Side-chain swaps in a nanobody against a DUSAM domain-containing protein

The starting design was a 122-residue nanobody set against a largely helical site on a DUSAM domain-containing protein from Archangiaceae. All structures and effects described here are model predictions, with no experimental test.

Target sequence: MNEPHDWDKVLGLYARLERNEAIEPNADVHALCRRVARDVAISDDDAERALLTTQGTETLVREMRRRIFEGSRRLSRAFAESDRRKKSGDVAGAREVLEGVLAVEIVPLYRQHATTMLDYVDDPED

Starting design: QVQLQESGGGSVQAGGSLKLSCAASGRIFSIDLMGWFRQAPGQDREFVATILEFGIAHYADSVKGRFTISRDNAKNTGYLQMNSLKPEDTAVYYCAAIVTLADGSGRSGAYWGQGTQVTVSS

Modelled complex:
Amino acid sequence: MNEPHDWDKVLGLYARLERNEAIEPNADVHALCRRVARDVAISDDDAERALLTTQGTETLVREMRRRIFEGSRRLSRAFAESDRRKKSGDVAGAREVLEGVLAVEIVPLYRQHATTMLDYVDDPED
Amino acid sequence: QVQLQESGGGSVQAGGSLKLSCAASGRIFSIDLMGWFRQAPGQDREFVATILEFGIAHYADSVKGRFTISRDNAKNTGYLQMNSLKPEDTAVYYCAAIVTLADGSGRSGAYWGQGTQVTVSS
């Protein structure tokens, strides 16, 4: 399968906006936006309202990209800080960092990753 | 059951380049996140870079502009291209991944490789 993932396609649309290139409002773009909006916890009503206009579609693409990018950054930072605390003997603090992600993160995929990382916070450091 | 195997480590003079690989094998539906960490003797393990399955990458400040993380999803393999290497980059480099298992449950696991030595001489 050589088709890019939906999130990669949205990041591609964002890159075009940053080059001041228009996004053509066609059925394929609207379907993509609906799927990714769900992935990043944007309600169907908000997505449909955004898709009524070209500017709304561009705003939606920017917000979806923001949630994708900032969530991955938040998760990556928490993974690193959790590891640092664990290695210094602060297992409770390592859990607290990851629980802090879960307290603010709304993107289901990133919440799943944080939960997985919590399960492994006790792994030996040799 | 998932295993990560690093390769591509070795010795190089300062200013040189190396490319590390991390091959994942086992019951893999998808590799959701792959990362590189490093540990020098007597120091804590340090974050280097992460990449999600969608190509979004994040880097430690100490390696930005010199290192590039990438992945080949068809091969379940991640890469770390390390350019402009400095003696401070000397460490054992570990690959880590968050993997969705191919067992129908949708469960994910975290996995670490055994490490590969990178030595950068003056």

Numbering runs sequentially along each chain, without an antibody scheme. The nanobody's CDR2 reached from the target's Trp7 to Ser76, while CDR3 lay against the target's Thr116, Met117 and Tyr120. In the framework, Phe37 rested on the target's Phe79, and Arg45 formed a salt bridge with the target's Asp83.

The first step, L33T in CDR1, was strongly disfavored by the calculation. Leu33 had only grazed the target's Leu75, yet with threonine the nanobody had no reliable placement. So slight a contact does not explain the result, and the starting design was kept.

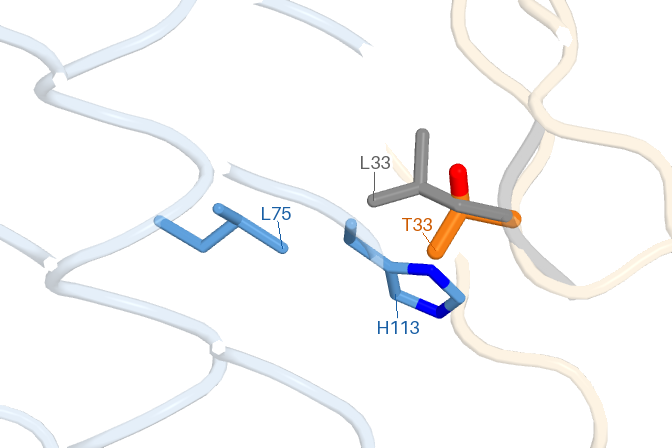
L33T laid onto the starting pose near target Leu75 and His113, with the old side chain gray, the new one orange and target residues blue. Only one of the repeated predictions is pictured each time, with dashes for its possible hydrogen bonds; the text follows the consensus of the predictions, so the two can differ.

Together, L52F and H58N in CDR2 and S108T in CDR3 were predicted to improve binding greatly. Phe52 kept leucine's contacts with the target's Ser72 and Tyr110 and also reached Leu75. Asn58 still touched the target's Arg73 but gave up histidine's other contacts, including its hydrogen bonds. Thr108 added a hydrogen bond to the target's Thr116. No swap could be credited alone, and all three were carried forward.

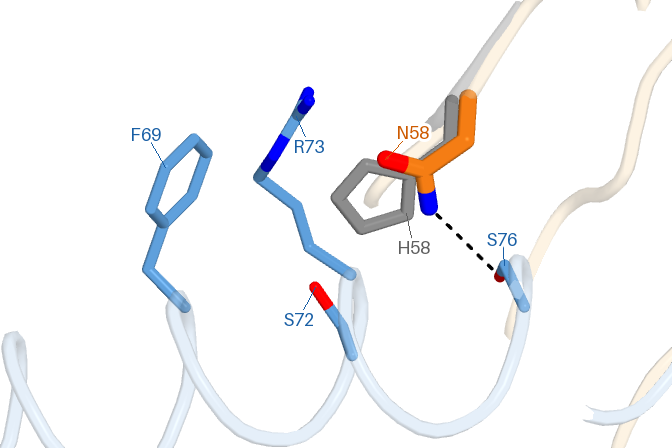
H58N with target Phe69, Ser72, Arg73 and Ser76.

T108L was computed to be about neutral. Leucine lost the hydrogen bond to the target's Thr116 but lay against both that residue and Gln112, so wider packing may have offset the loss. Threonine stayed.

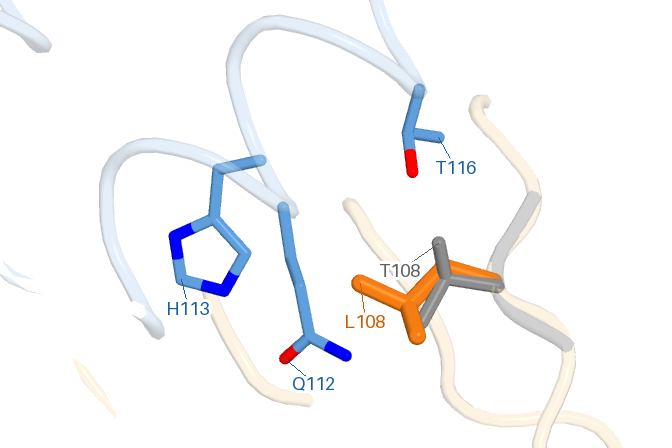
T108L with target Gln112, His113 and Thr116.

For T108V, the predicted effect was negative. Valine resembles threonine in shape but lacks its hydroxyl, and it touched the target's Thr116 without bonding to it or reaching Gln112. This suggested that the hydrogen bond mattered unless something replaced it.

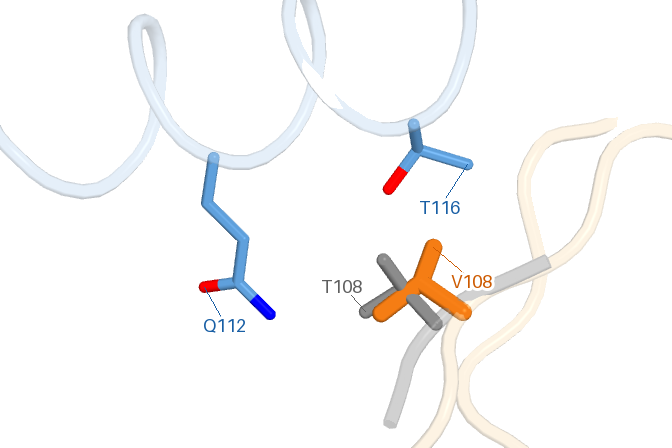
T108V with target Gln112 and Thr116.

Pairing L33G with A110M in CDR3 was favored by the calculation. Glycine gave up the contact that Leu33 now made with the target's Phe79. Where alanine had touched only the target's Tyr120, the long, flexible Met110 also reached Phe79 and Met117, plausibly filling a hydrophobic patch. The two effects were not separated, and the pair entered the best design so far.

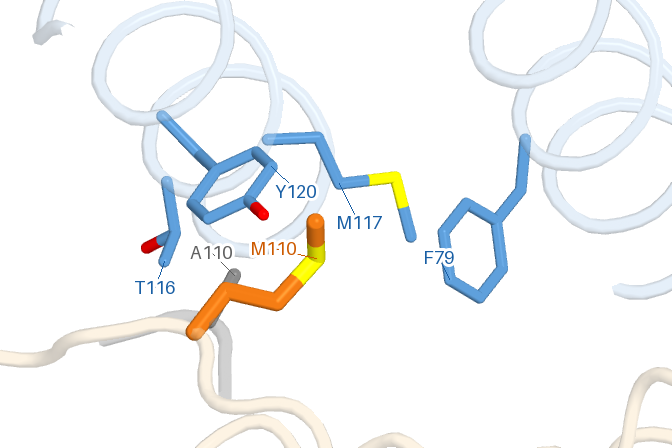
A110M with target Phe79, Thr116, Met117 and Tyr120.

The CDR2 swaps T50N, F52Y and F54V were together predicted to weaken binding severely. Asn50 preserved threonine's hydrogen bond to the target's Ser76 but packed less. Tyr52 left the target's Leu75 and Met117 for Ser72 and Tyr110, and Val54 no longer reached the target's Leu109. Lost nonpolar contact may have been responsible. None was retained.

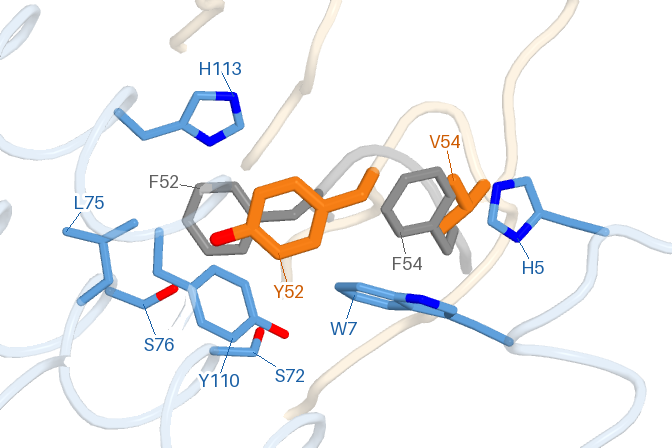
F52Y and F54V with target His5, Trp7, Ser72, Leu75, Tyr110 and His113.

On its own, F54A had a positive predicted effect. Phenylalanine had touched the target's His5, Trp7 and Leu109, whereas alanine met only Trp7. Since contact decreased, the ring may have fitted awkwardly here. Ala54 joined the best design so far.

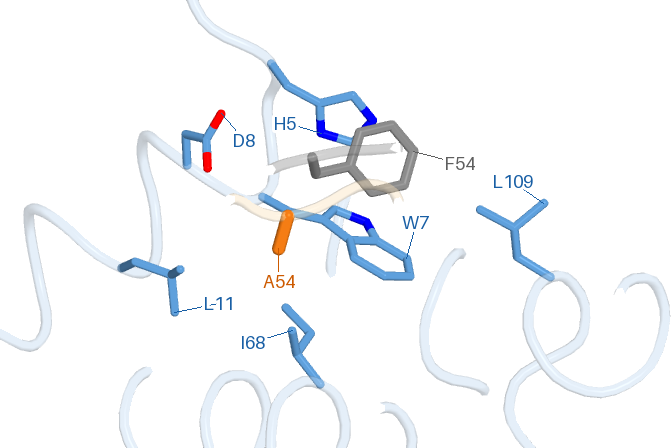
F54A with target His5, Trp7, Asp8 and Leu109.

T108R was computed to be highly unfavorable. Arginine moved the hydrogen bond from the target's Thr116 to Gln112, and the distant salt bridge between the nanobody's Arg45 and the target's Asp83 disappeared. Accommodating the long, charged side chain may have disturbed the wider interface.

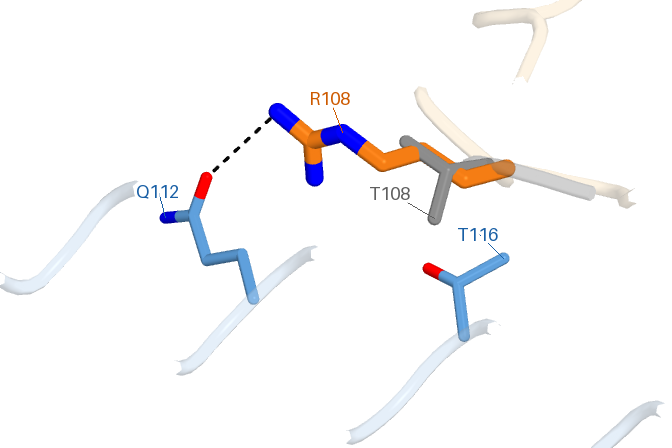
T108R with target Gln112 and Thr116.

The calculation strongly disfavored A96L combined with I98D, both in CDR3, and gave no dependable pose. Ala96 had skimmed the target's Phe79, while Ile98 had nestled against the target's His113, Thr116 and Met117. Burying a charge there would probably be costly, although crowding by leucine could also have contributed.

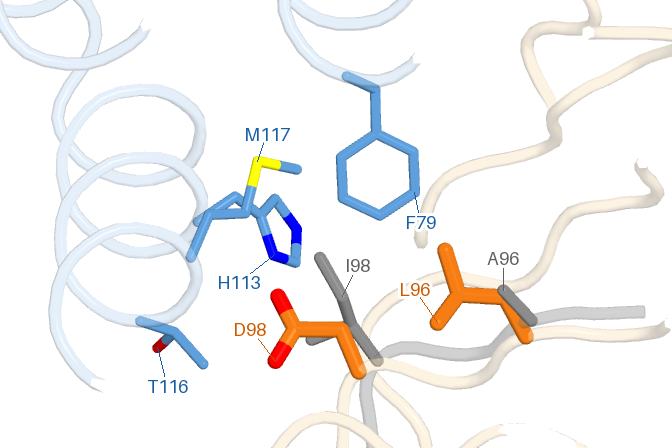
I98D and A96L with target Phe79, His113, Thr116 and Met117.

E53A with I56V, in CDR2, was predicted to impair binding. Alanine lost glutamate's hydrogen bond to the target's His113 and its contact with Trp7. The shorter Val56 still met the target's Ile68 and Phe69 but fell short of Leu11. Either loss could have mattered, and both swaps were dropped.

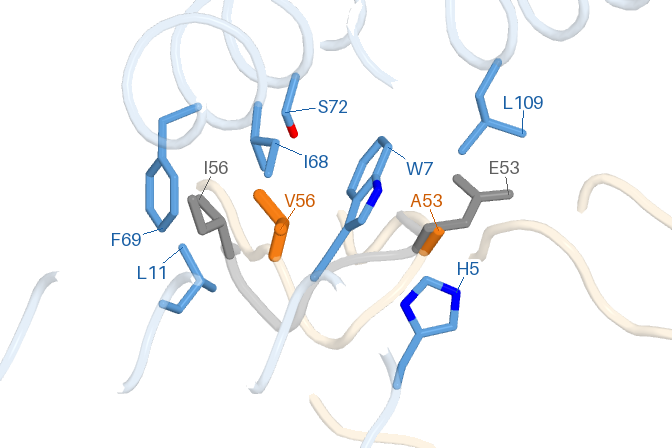
I56V and E53A with target Trp7, Leu11, Ile68, Phe69 and Leu109.

The predicted effect of F52M plus G55K was negative. Methionine held on to the target's Leu75 but lost the ring's contacts with His113 and Met117. Lys55 kept glycine's backbone hydrogen bond to the target's Asp8 and lay against that residue, though without a salt bridge. Phe52 and Gly55 remained.

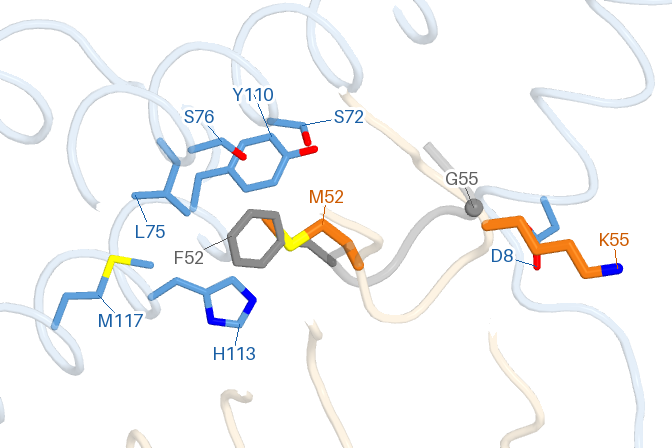
F52M and G55K with target Asp8, Leu75, His113 and Met117.

I98S was predicted to weaken binding drastically, leaving the pose uncertain. Small, polar serine presumably could not replace isoleucine's packing against the target's His113, Thr116 and Met117. This agreed with the earlier aspartate variant and pointed to Ile98 as a hydrophobic anchor.

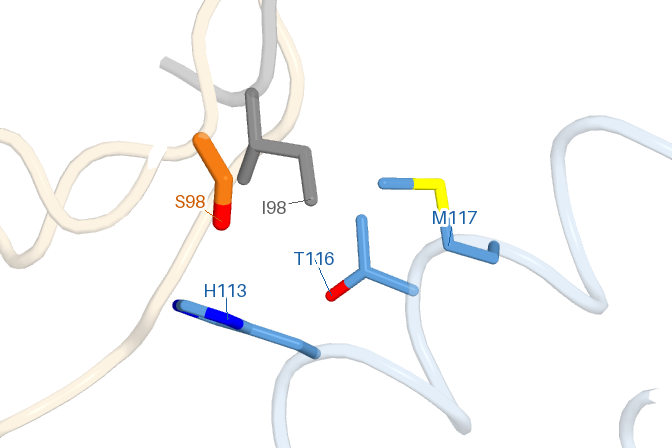
I98S with target His113, Thr116 and Met117.

A54L was heavily disfavored by the calculation. Leucine added the target's Leu109 to alanine's contact with Trp7, but elsewhere the nanobody's Asn58 lost a hydrogen bond to the backbone of the target's Ser72. As with phenylalanine, a larger side chain here may have kept CDR2 from settling, so Ala54 stayed.

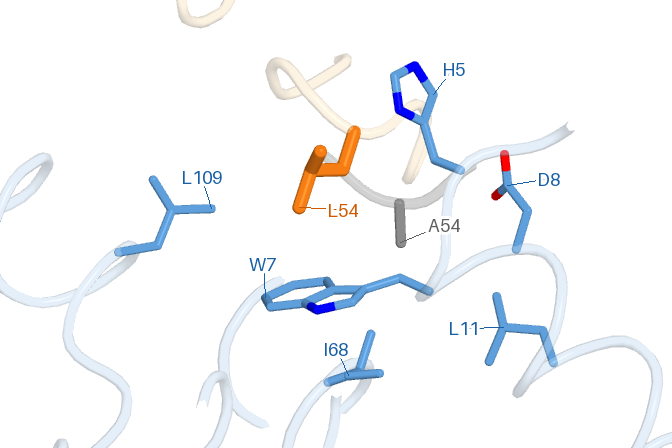
A54L with target Trp7 and Leu109.

G33L together with G109E in CDR3 was computed to be favorable. The restored Leu33 lay against the target's Phe79 and His113, where glycine had made no lasting contact. Glu109, like the glycine before it, merely brushed the target's Thr116. Leucine offered the more visible explanation, but its share was not isolated. Both entered the best design so far.

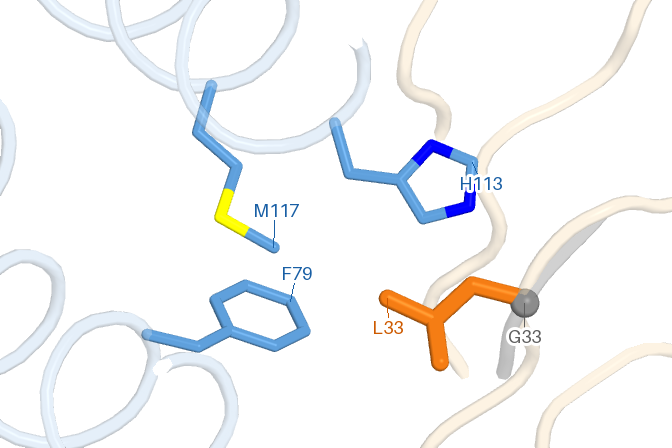
G33L with target Phe79, His113 and Met117.

Combining A54G and M110L was predicted to impair binding. Glycine only grazed the target's His5, which alanine now touched, and the neighboring Gly55 lost its hydrogen bond to the target's Asp8, perhaps through added loop flexibility. Leu110 met the target's Phe79 and Tyr120 just as methionine had. Neither swap was kept.

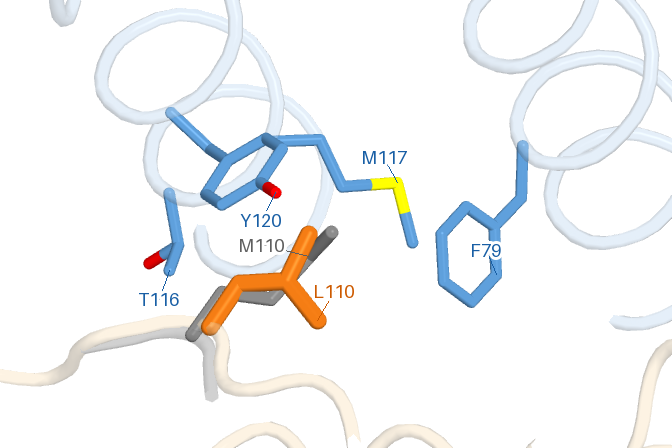
M110L with target Phe79, Thr116, Met117 and Tyr120.

M110Y was computed to be unfavorable. The tyrosine added the target's Met117 to methionine's contacts with Phe79 and Tyr120, but the nanobody's Trp112 lost touch with Phe79. The rigid ring may have fitted this shared space less well than methionine.

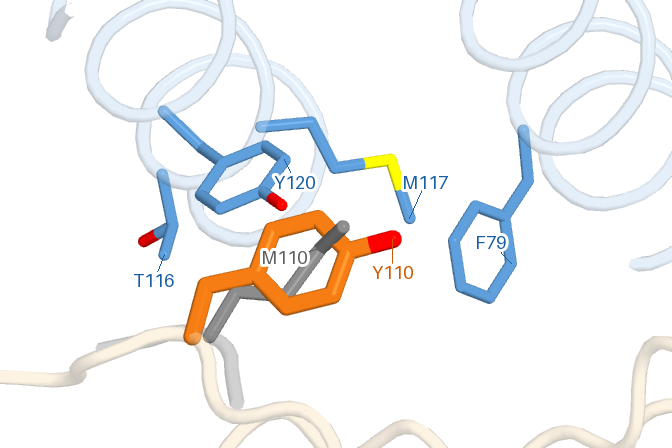
M110Y with target Phe79, Thr116, Met117 and Tyr120.

The best design overall came from the G33L and G109E step. It differed from the start by L52F, F54A, H58N, S108T, G109E and A110M, had a confidently modelled interface, and was predicted to bind far better.

Final design: QVQLQESGGGSVQAGGSLKLSCAASGRIFSIDLMGWFRQAPGQDREFVATIFEAGIANYADSVKGRFTISRDNAKNTGYLQMNSLKPEDTAVYYCAAIVTLADGSGRTEMYWGQGTQVTVSS

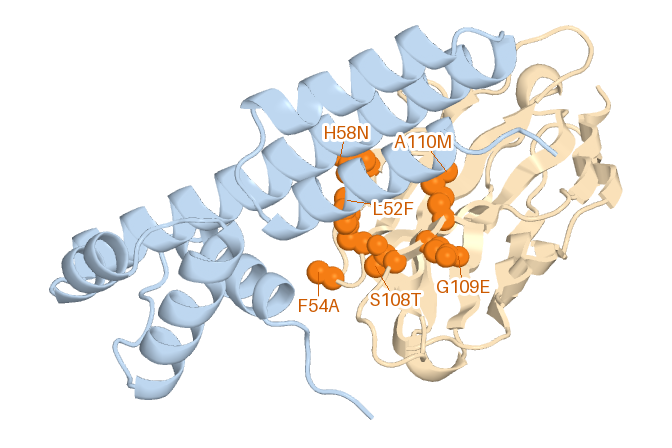
The final complex, with the target pale blue, the nanobody pale orange and side chains that differ from the start as orange spheres.

Against this target, the predictions favored a hydrophobic center: the nanobody's Ile98 against the target's His113, Thr116 and Met117, and its Leu33, Phe37, Met110 and Trp112 around the target's Phe79. In CDR2, the preferred designs had Phe52 beside the target's Leu75, Ile56 by the target's Ile68, and a small alanine at 54. Their polar contacts paired the nanobody's Thr50 and Asn58 with the target's Ser76, Gly55 with Asp8, Arg45 with Asp83, and Thr108 with Thr116, although leucine served about equally at 108.

The predictions argued against threonine at nanobody position 33, small polar residues at 98, bulk at 54, valine or arginine at 108, and tyrosine at 110. Extra contact was no guarantee of a better prediction, particularly when neighboring interactions were lost.